# Mutating a minibinder against an MmcQ/YjbR family protein

The target is an MmcQ/YjbR family DNA-binding protein.

Target sequence: MNATGEDARRYALSLPDTTEQFAWGMPIFRVGGKLFLTLPEEETSMAVRCPIIDRDELVVAEPAKFWIAPHEAGNAWVRARLAALDDRAELEAIIADSWRQAAPRHLLGDDE

The binder is a helical miniprotein of 76 residues.

Starting sequence: SEEIERRIRELKIKILEKLIEKAKGHPAIKKSLENILENYVDSFTPAEGFSYAIALGGDEEINKLGEELVEVERQR

A model of the two together, with the target as the first chain:
Amino acid sequence: MNATGEDARRYALSLPDTTEQFAWGMPIFRVGGKLFLTLPEEETSMAVRCPIIDRDELVVAEPAKFWIAPHEAGNAWVRARLAALDDRAELEAIIADSWRQAAPRHLLGDDE
Amino acid sequence: SEEIERRIRELKIKILEKLIEKAKGHPAIKKSLENILENYVDSFTPAEGFSYAIALGGDEEINKLGEELVEVERQR
């Protein structure tokens, strides 16, 4: 799939309590005030939350899709090239996993 | 143009200096920023600046400089 920034934006905004803002010329997305997605490089890539162990495995396994920005090496974030993703399900899973890491607890498993 | 490039470099230096000031409670981040200011100003990007600013708790003045940097870079 040749995923685009518009595909990522549309899916991100479909998630609960998610808002889009622009910072330093770049779209950013927050849930409950916490950042979980950015669309850098004129929306050709995205940055998402990803545990460091999983991130390091992804970069080794699929270096055409994933990389680590040098200033983010100590943080639980990974970069993905949108056009390199296999399909919409992969795009949505990556974004949803990041959203779940940032979302306030009441959005993740409310028994009410 | 030479004037546009000079403004870009000036903005990057100003952003880095303010980030270093914000980083006084974060020795590793401060050292990283000082190294960039001494050796790698020209390769410093808005995306890096944003990430450092977020890590340091945000700052409206720094944010305005970052927005200006992006605007001047578009004038290239």

The site on the target combines strand residues, including M26, I28, R30, L35, T38, W77 and R79, with loop residues such as W24, G25, H71, E72 and N75. All structures and binding outcomes here come from computation, not measurement. Each round mutates the reference, meaning the best design so far, and residues belong to the binder unless marked as the target's.

## Round 1: N63V and E67M

Both positions lie in helix 4 of the starting design, which cannot be placed reliably on the target. The variant is predicted to bind worse. It has no reliable placement either, so contacts cannot explain the loss. The starting design stays the reference.

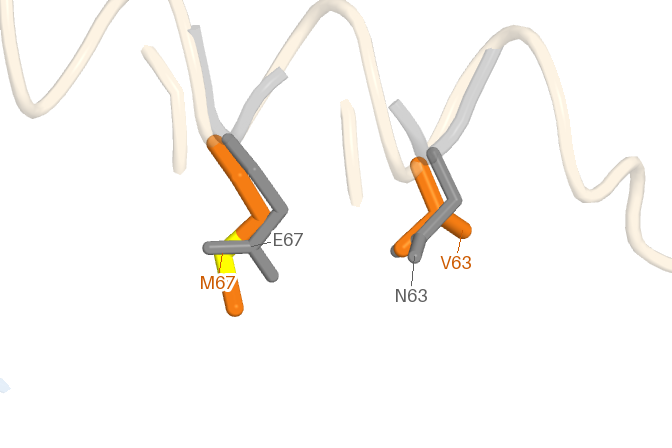
N63V and E67M, with the old binder laid onto the new pose, old side chains gray and new ones orange; target residues, otherwise blue, are too distant to draw. Each close-up shows one of several predicted models, with close polar atoms joined by dashes; only those that persist from model to model count as bonds in the text.

## Round 2: Y40D

Y40, in helix 2, has no assignable partners. A quick computational pass suggests that Y40D helps binding. The binder now settles into a pose, although D40 makes no lasting contact that would explain why. Y40D enters the reference.

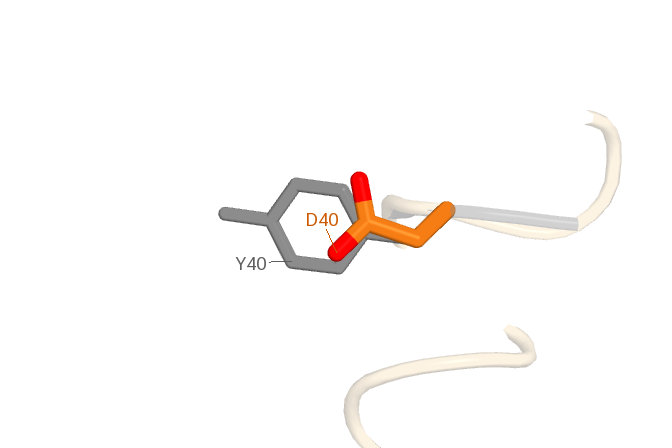
Y40D, with the old binder laid onto the new pose and no target residue near enough to draw.

## Round 3: A53L, I62T and V70I

A53 in helix 3 grazes target W24. In helix 4, I62 rests against that tryptophan, and V70 against target W24 and G25. Once these mutations are in, affinity is expected to be far lower. The pose becomes uncertain, perhaps because reshaping three side chains around one ring spoils the fit. None is kept.

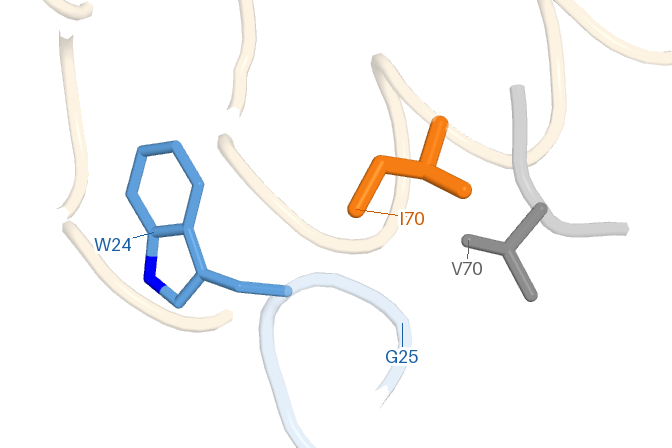
V70I beside target W24 and G25.

## Round 4: A47S, E48Q and N63D

In helix 3, A47 brushes target M26 and E48 brushes target H71, while N63 hydrogen-bonds to target W24. The variant is predicted to bind better and becomes the reference.

In a shifted pose, D63 keeps the hydrogen bond, lies against target W24 and I28, and forms a salt bridge with target R30. Q48 leans on target H71, and S47 has no stable partner. Elsewhere, S51 gains a backbone hydrogen bond to target N75, and I54 meets target W77. The new charge pair plausibly helps, but its share is not isolated.

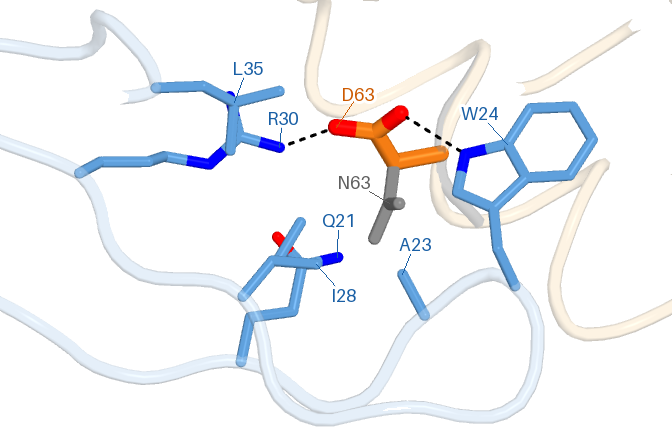
N63D near target W24, I28 and R30, with the old binder laid onto the new pose.

## Round 5: Q48T, S51K and D63V

Q48 and S51 both touch target H71, and S51 hydrogen-bonds to target E72 and N75. D63 engages target W24, I28 and R30. On a quick pass, this set seems to hurt predicted binding badly. No dependable pose remains. Valine cannot form the salt bridge and lysine may crowd the serine's space, so either could contribute. The reference stands.

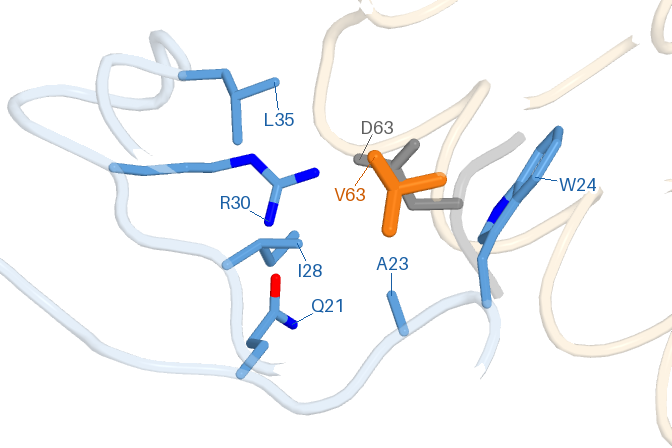
D63V with target W24, I28 and R30.

## Round 6: S43K and A53S

S43 in helix 2 has no regular target partner, and A53 skims target W24. With both mutations in, affinity is expected to be higher, and both carry forward. Their own contacts are unchanged, but G57 gains a backbone-to-backbone hydrogen bond with target L35, so the benefit may be indirect.

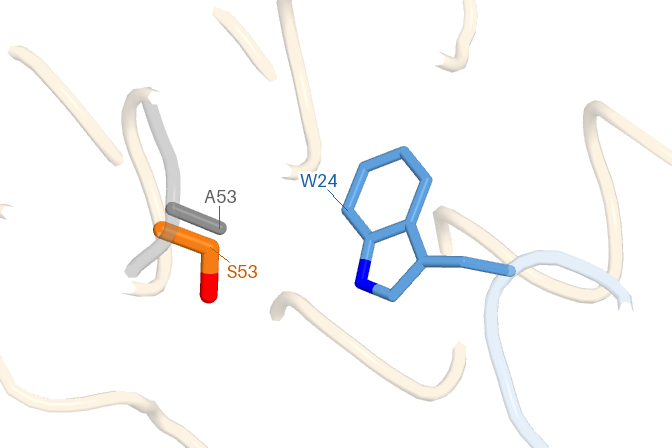
A53S beside target W24.

## Round 7: I13E and F50I

I13 in helix 1 makes no sustained contact, whereas F50 in helix 3 lies against target W24, M26 and T38. The variant binds better in the prediction and becomes the reference. E13 finds no partner, and I50 retains only target W24. The smaller side chain may suit this pose, though the contacts offer no clear explanation.

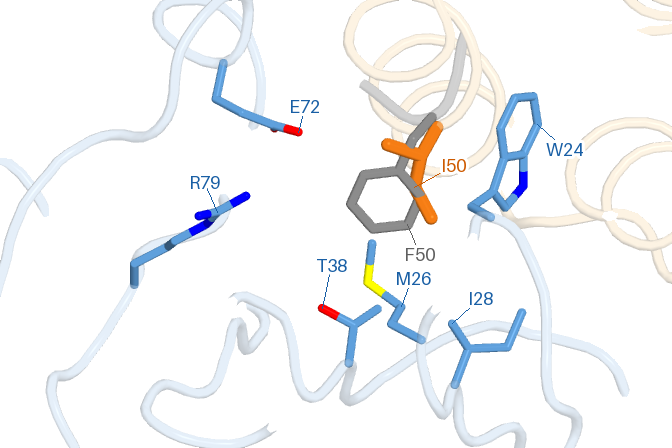
F50I among target W24, M26 and T38.

## Round 8: E34K, S47N, Q48D and I54D

E34 in helix 2 has no stable partner. S47 grazes target P70 and H71, Q48 rests on target H71, and I54 in helix 3 meets target L35 and W77. A quick pass predicts a large loss of binding, and the set is dropped.

The pose moves. D54 forms salt bridges with target R30 and R49, N47 hydrogen-bonds to target T38 and E72, and K34 stays unengaged. However, D48 sits near the like charge of target E72, and the backbone hydrogen bonds of S51 and G57 disappear. These costs may outweigh the gains.

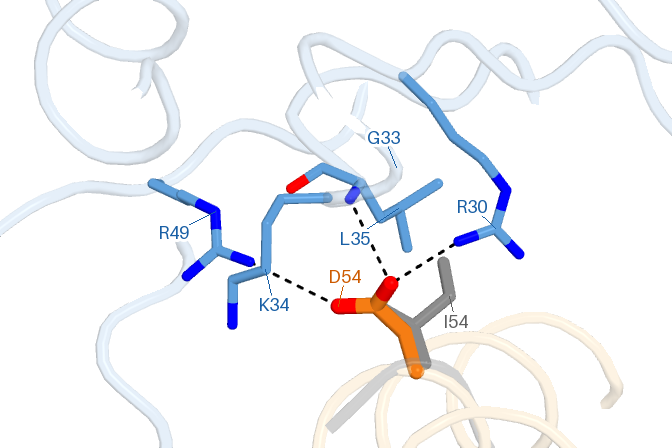
I54D near target R30, L35 and R49, with the old binder laid onto the new pose.

## Round 9: I50F and I54D

I50 touches target W24, and I54 touches target L35 and W77. Once the pair is in, modelled affinity is far lower. The binder shifts, spreading F50 over target A23, W24, M26, I28 and L35, while D54 only just reaches target R30 and L35. Hydrogen bonds from S51 and G57 are lost, apparently without enough in return. Neither mutation is kept.

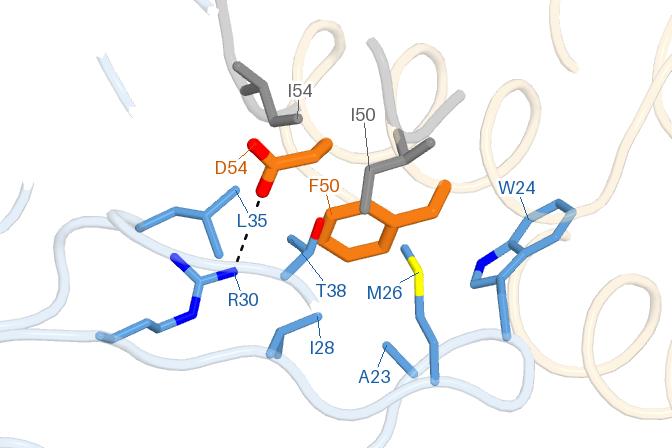
I50F and I54D with target W24, M26, I28, R30 and L35.

## Round 10: S51L

S51 touches target H71 and hydrogen-bonds to target E72 and, through its backbone, target N75. The S51L variant is predicted to bind far worse and is set aside. Leucine keeps the backbone bond and lies against target H71 and E72, but has no hydroxyl to offer the glutamate. That probably matters in this pose, as may the packing lost at P46 and Q48.

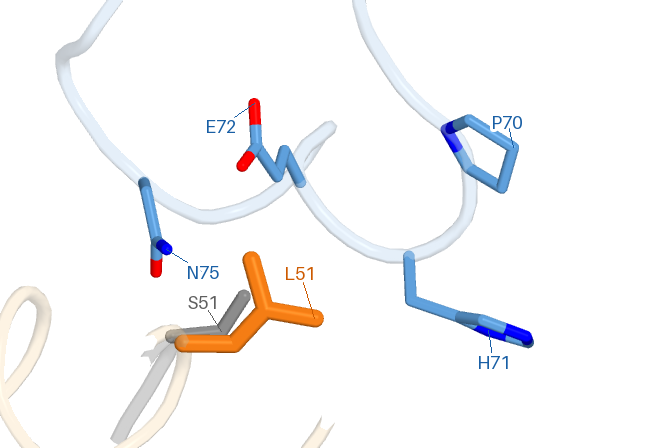
S51L beside target H71, E72 and N75.

## Round 11: I50F and S51L

I50 rests on target W24, while S51 engages target H71, E72 and N75. On a quick pass, the pair seems to hurt computed binding severely. F50 adds target M26 and T38, but L51 makes neither of serine's hydrogen bonds, and G57 loses its own. The extra packing appears not to compensate, and the reference holds.

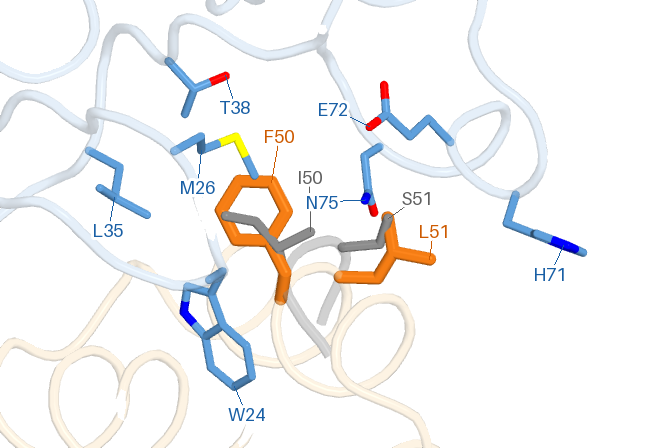
I50F and S51L with target W24, M26, T38, H71 and E72.

## Round 12: I50F, I54D and V72A

I50 meets target W24, I54 meets target L35 and W77, and V72 in helix 4 has no lasting contact. With these mutations in, affinity is expected to fall sharply, so none is retained. The pose shifts and F50 packs broadly, but D54 merely brushes target R30 and L35, and A72 is unengaged. Giving up isoleucine's packing without gaining a salt bridge is a plausible cost.

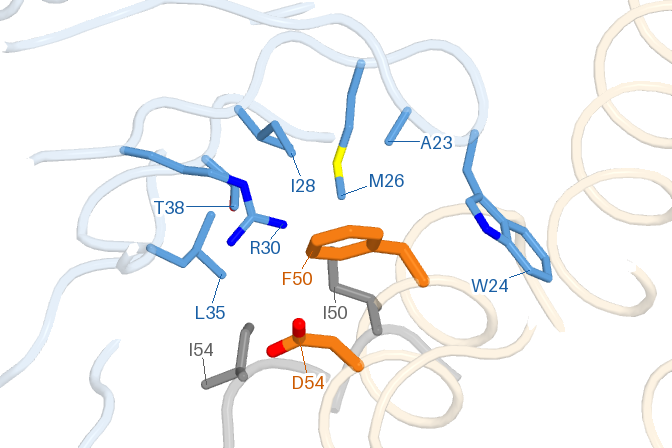
I50F and I54D among target W24, I28, R30 and L35.

## Round 13: A28V and I50F

A28 in helix 2 has no consistent partner, and I50 contacts target W24. The variant is predicted to bind worse, leaving the reference unchanged. V28 gains no contact. F50 reaches target W24, M26 and T38, while G57 loses its bond to target L35, which may contribute to the decline.

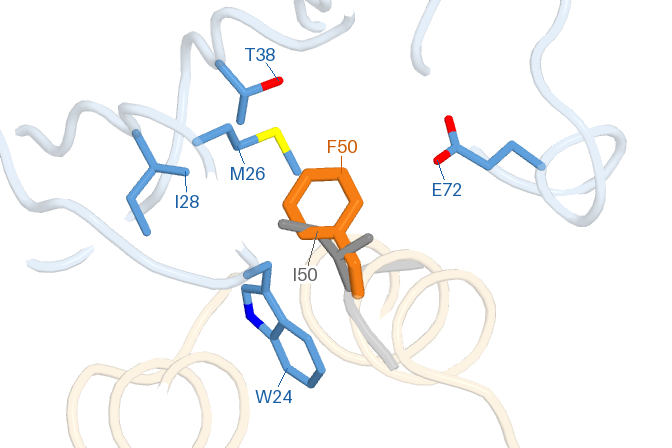
I50F near target W24, M26 and T38.

## Round 14: A55L, E60Y, E67K and V70L

A55 in helix 3 grazes target N75. In helix 4, the E60 backbone hydrogen-bonds to target Q21, and V70 touches target W24. E67 lies against target F22 and A23 and hydrogen-bonds to the backbone of target W24 and G25. A quick pass predicts much weaker binding, and the set is discarded.

In the shifted pose, L55 and Y60 lack stable partners, while K67 and L70 rest on target W24. Lysine's side chain cannot accept hydrogen bonds as glutamate does, which is one possible cause among several.

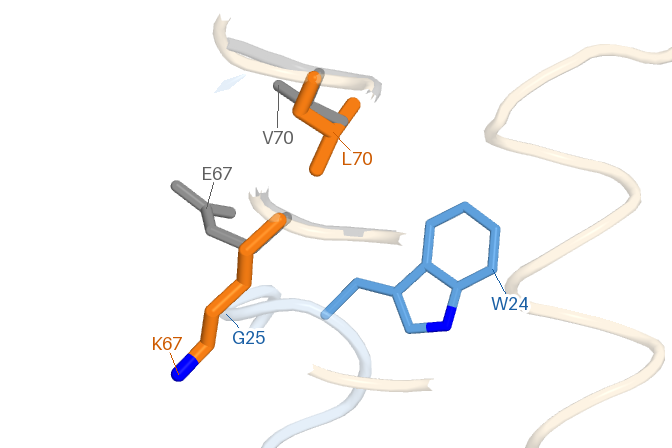
E67K and V70L beside target W24 and G25, with the old binder laid onto the new pose.

## Round 15: I50F

The only partner of I50 is target W24. Once I50F alone is in, predicted affinity is far lower, so isoleucine stays. F50 adds target M26 and T38, which leaves the loss unexplained by contacts. The result does support a role for F50I in the gain of round 7.

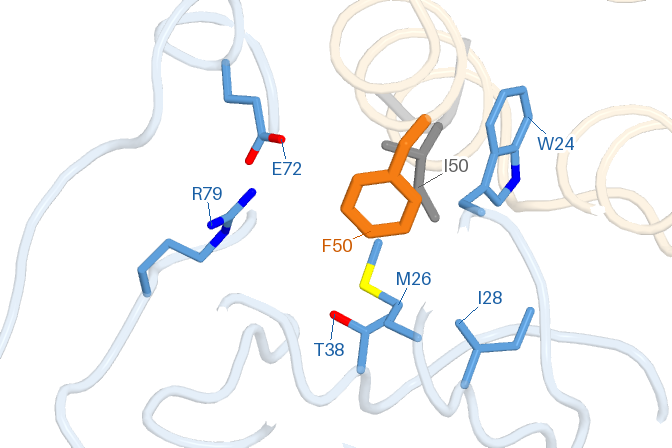
I50F with target W24, M26, I28 and T38.

## Round 16: I54D

I54 sits against target L35 and W77. The I54D variant binds far worse in the prediction and is dropped. It cannot be placed with confidence, probably because a charge is a poor substitute for nonpolar packing when its neighbors are unchanged.

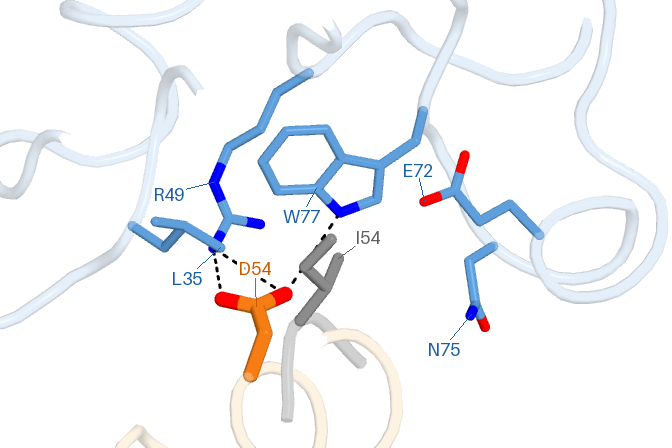
I54D near target L35, R49 and W77.

## Round 17: K64S, G66Y and V70I

In helix 4, K64 skims target Q21, G66 skims target W24, and V70 rests on that same ring. A quick pass suggests heavy damage to predicted binding. No reliable pose emerges, possibly because the bulkier residues at 66 and 70 crowd the tryptophan. The reference stays.

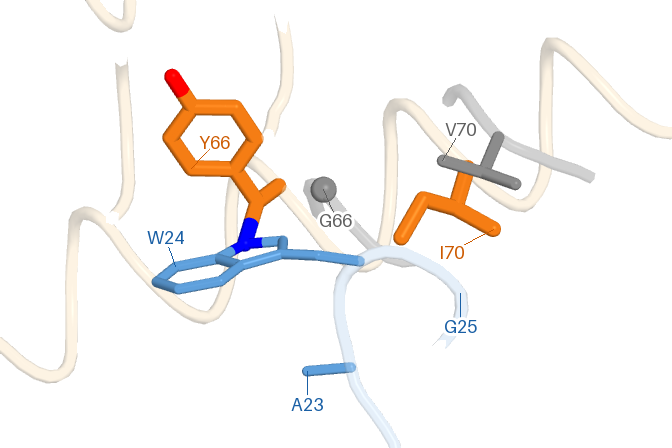
G66Y and V70I beside target A23, W24 and G25.

## Round 18: I50F, S51L, I54D and E73L

I50 touches target W24, S51 engages target H71, E72 and N75, and I54 meets target L35 and W77. E73 in helix 4 has no stable partner. Once all four mutations are in, affinity is expected to be higher, and this becomes the reference.

The binder repositions. F50 spreads across target A23, W24, M26, I28, L35 and T38. L51 takes over the packing on target W77, D54 forms a salt bridge with target R30, and I36 and D40 engage target H71.

I50F, S51L and I54D each cause a large predicted loss alone, so they may depend on one another, with leucine covering the surface that aspartate vacates. L73 makes no lasting contact, but the trio is never tried without it, so it may contribute too.

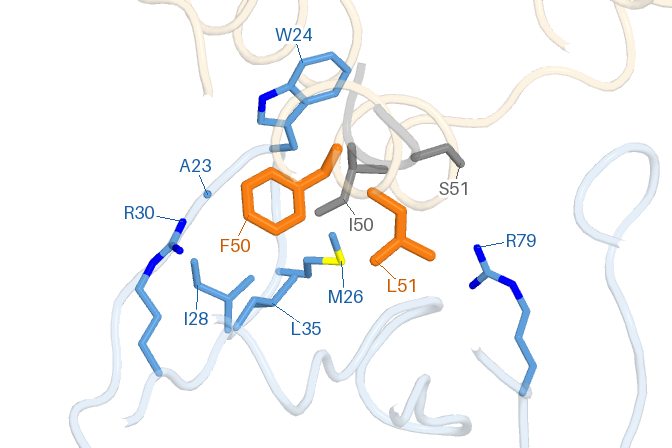
I50F and S51L with target W24, M26, I28 and L35.

## Round 19: S47D, Q48M and D54E

S47 lies against target M26 and P40 and hydrogen-bonds to target R79. Q48 hydrogen-bonds to target E72 and the target P70 backbone, and D54 pairs with target R30. The variant is predicted to bind far worse and is not kept.

D47 gains a salt bridge with target R79, and E54 preserves the one with target R30. M48 loses both hydrogen bonds and only grazes the target, making it a likely but unisolated cause.

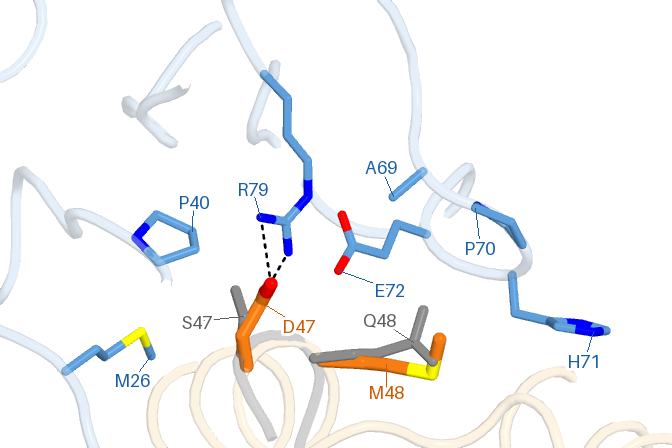
S47D and Q48M near target M26, P40, P70, E72 and R79.

## The final design

The best design is that of round 18, which has a confidently modelled interface and is predicted to bind far better than the start. It carries I13E, Y40D, S43K, A47S, E48Q, S51L, A53S, I54D, N63D and E73L, with position 50 back at its original phenylalanine.

Final sequence: SEEIERRIRELKEKILEKLIEKAKGHPAIKKSLENILENDVDKFTPSQGFLYSDALGGDEEIDKLGEELVEVLRQR

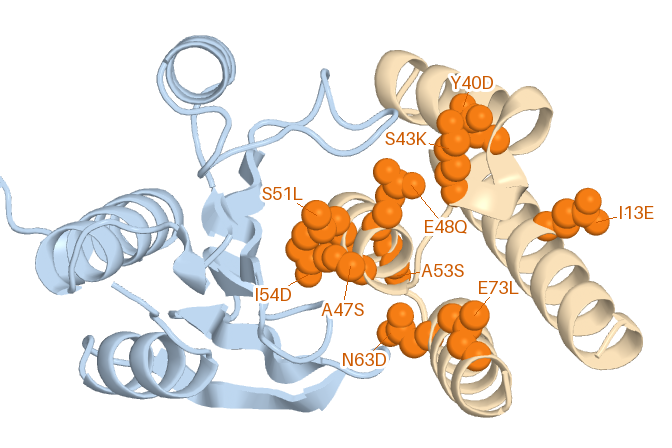
The final complex, with the target pale blue, the binder pale orange and side chains that differ from the start as orange spheres.

## What this target wants

The predictions favor a close nonpolar surround for target W24, supplied by I15, P46, F50, I62 and V70, with hydrogen bonds from the acidic D63 and E67. They also favor polar partners across the rest of the site: S47 for target R79, Q48 for target P70 and E72, and D40 and Y52 for target H71, which I36 also touches.

At the center of helix 3, the preferred set is an aromatic F50 on the target's strands, an aliphatic L51 on target W77 and an acidic D54 facing target R30, modelled together with L73. I50, S51 and I54 form a less favored alternative, and every partial swap tried between the two sets lowers predicted affinity.

The predictions also argue against added bulk at 53, 66 or 70, removing the acids at 63 or 67, and replacing Q48, though this evidence comes from grouped mutations. An extra salt bridge or broader packing does not by itself ensure better computed binding, so each side chain is best judged with its neighbors and the pose they produce.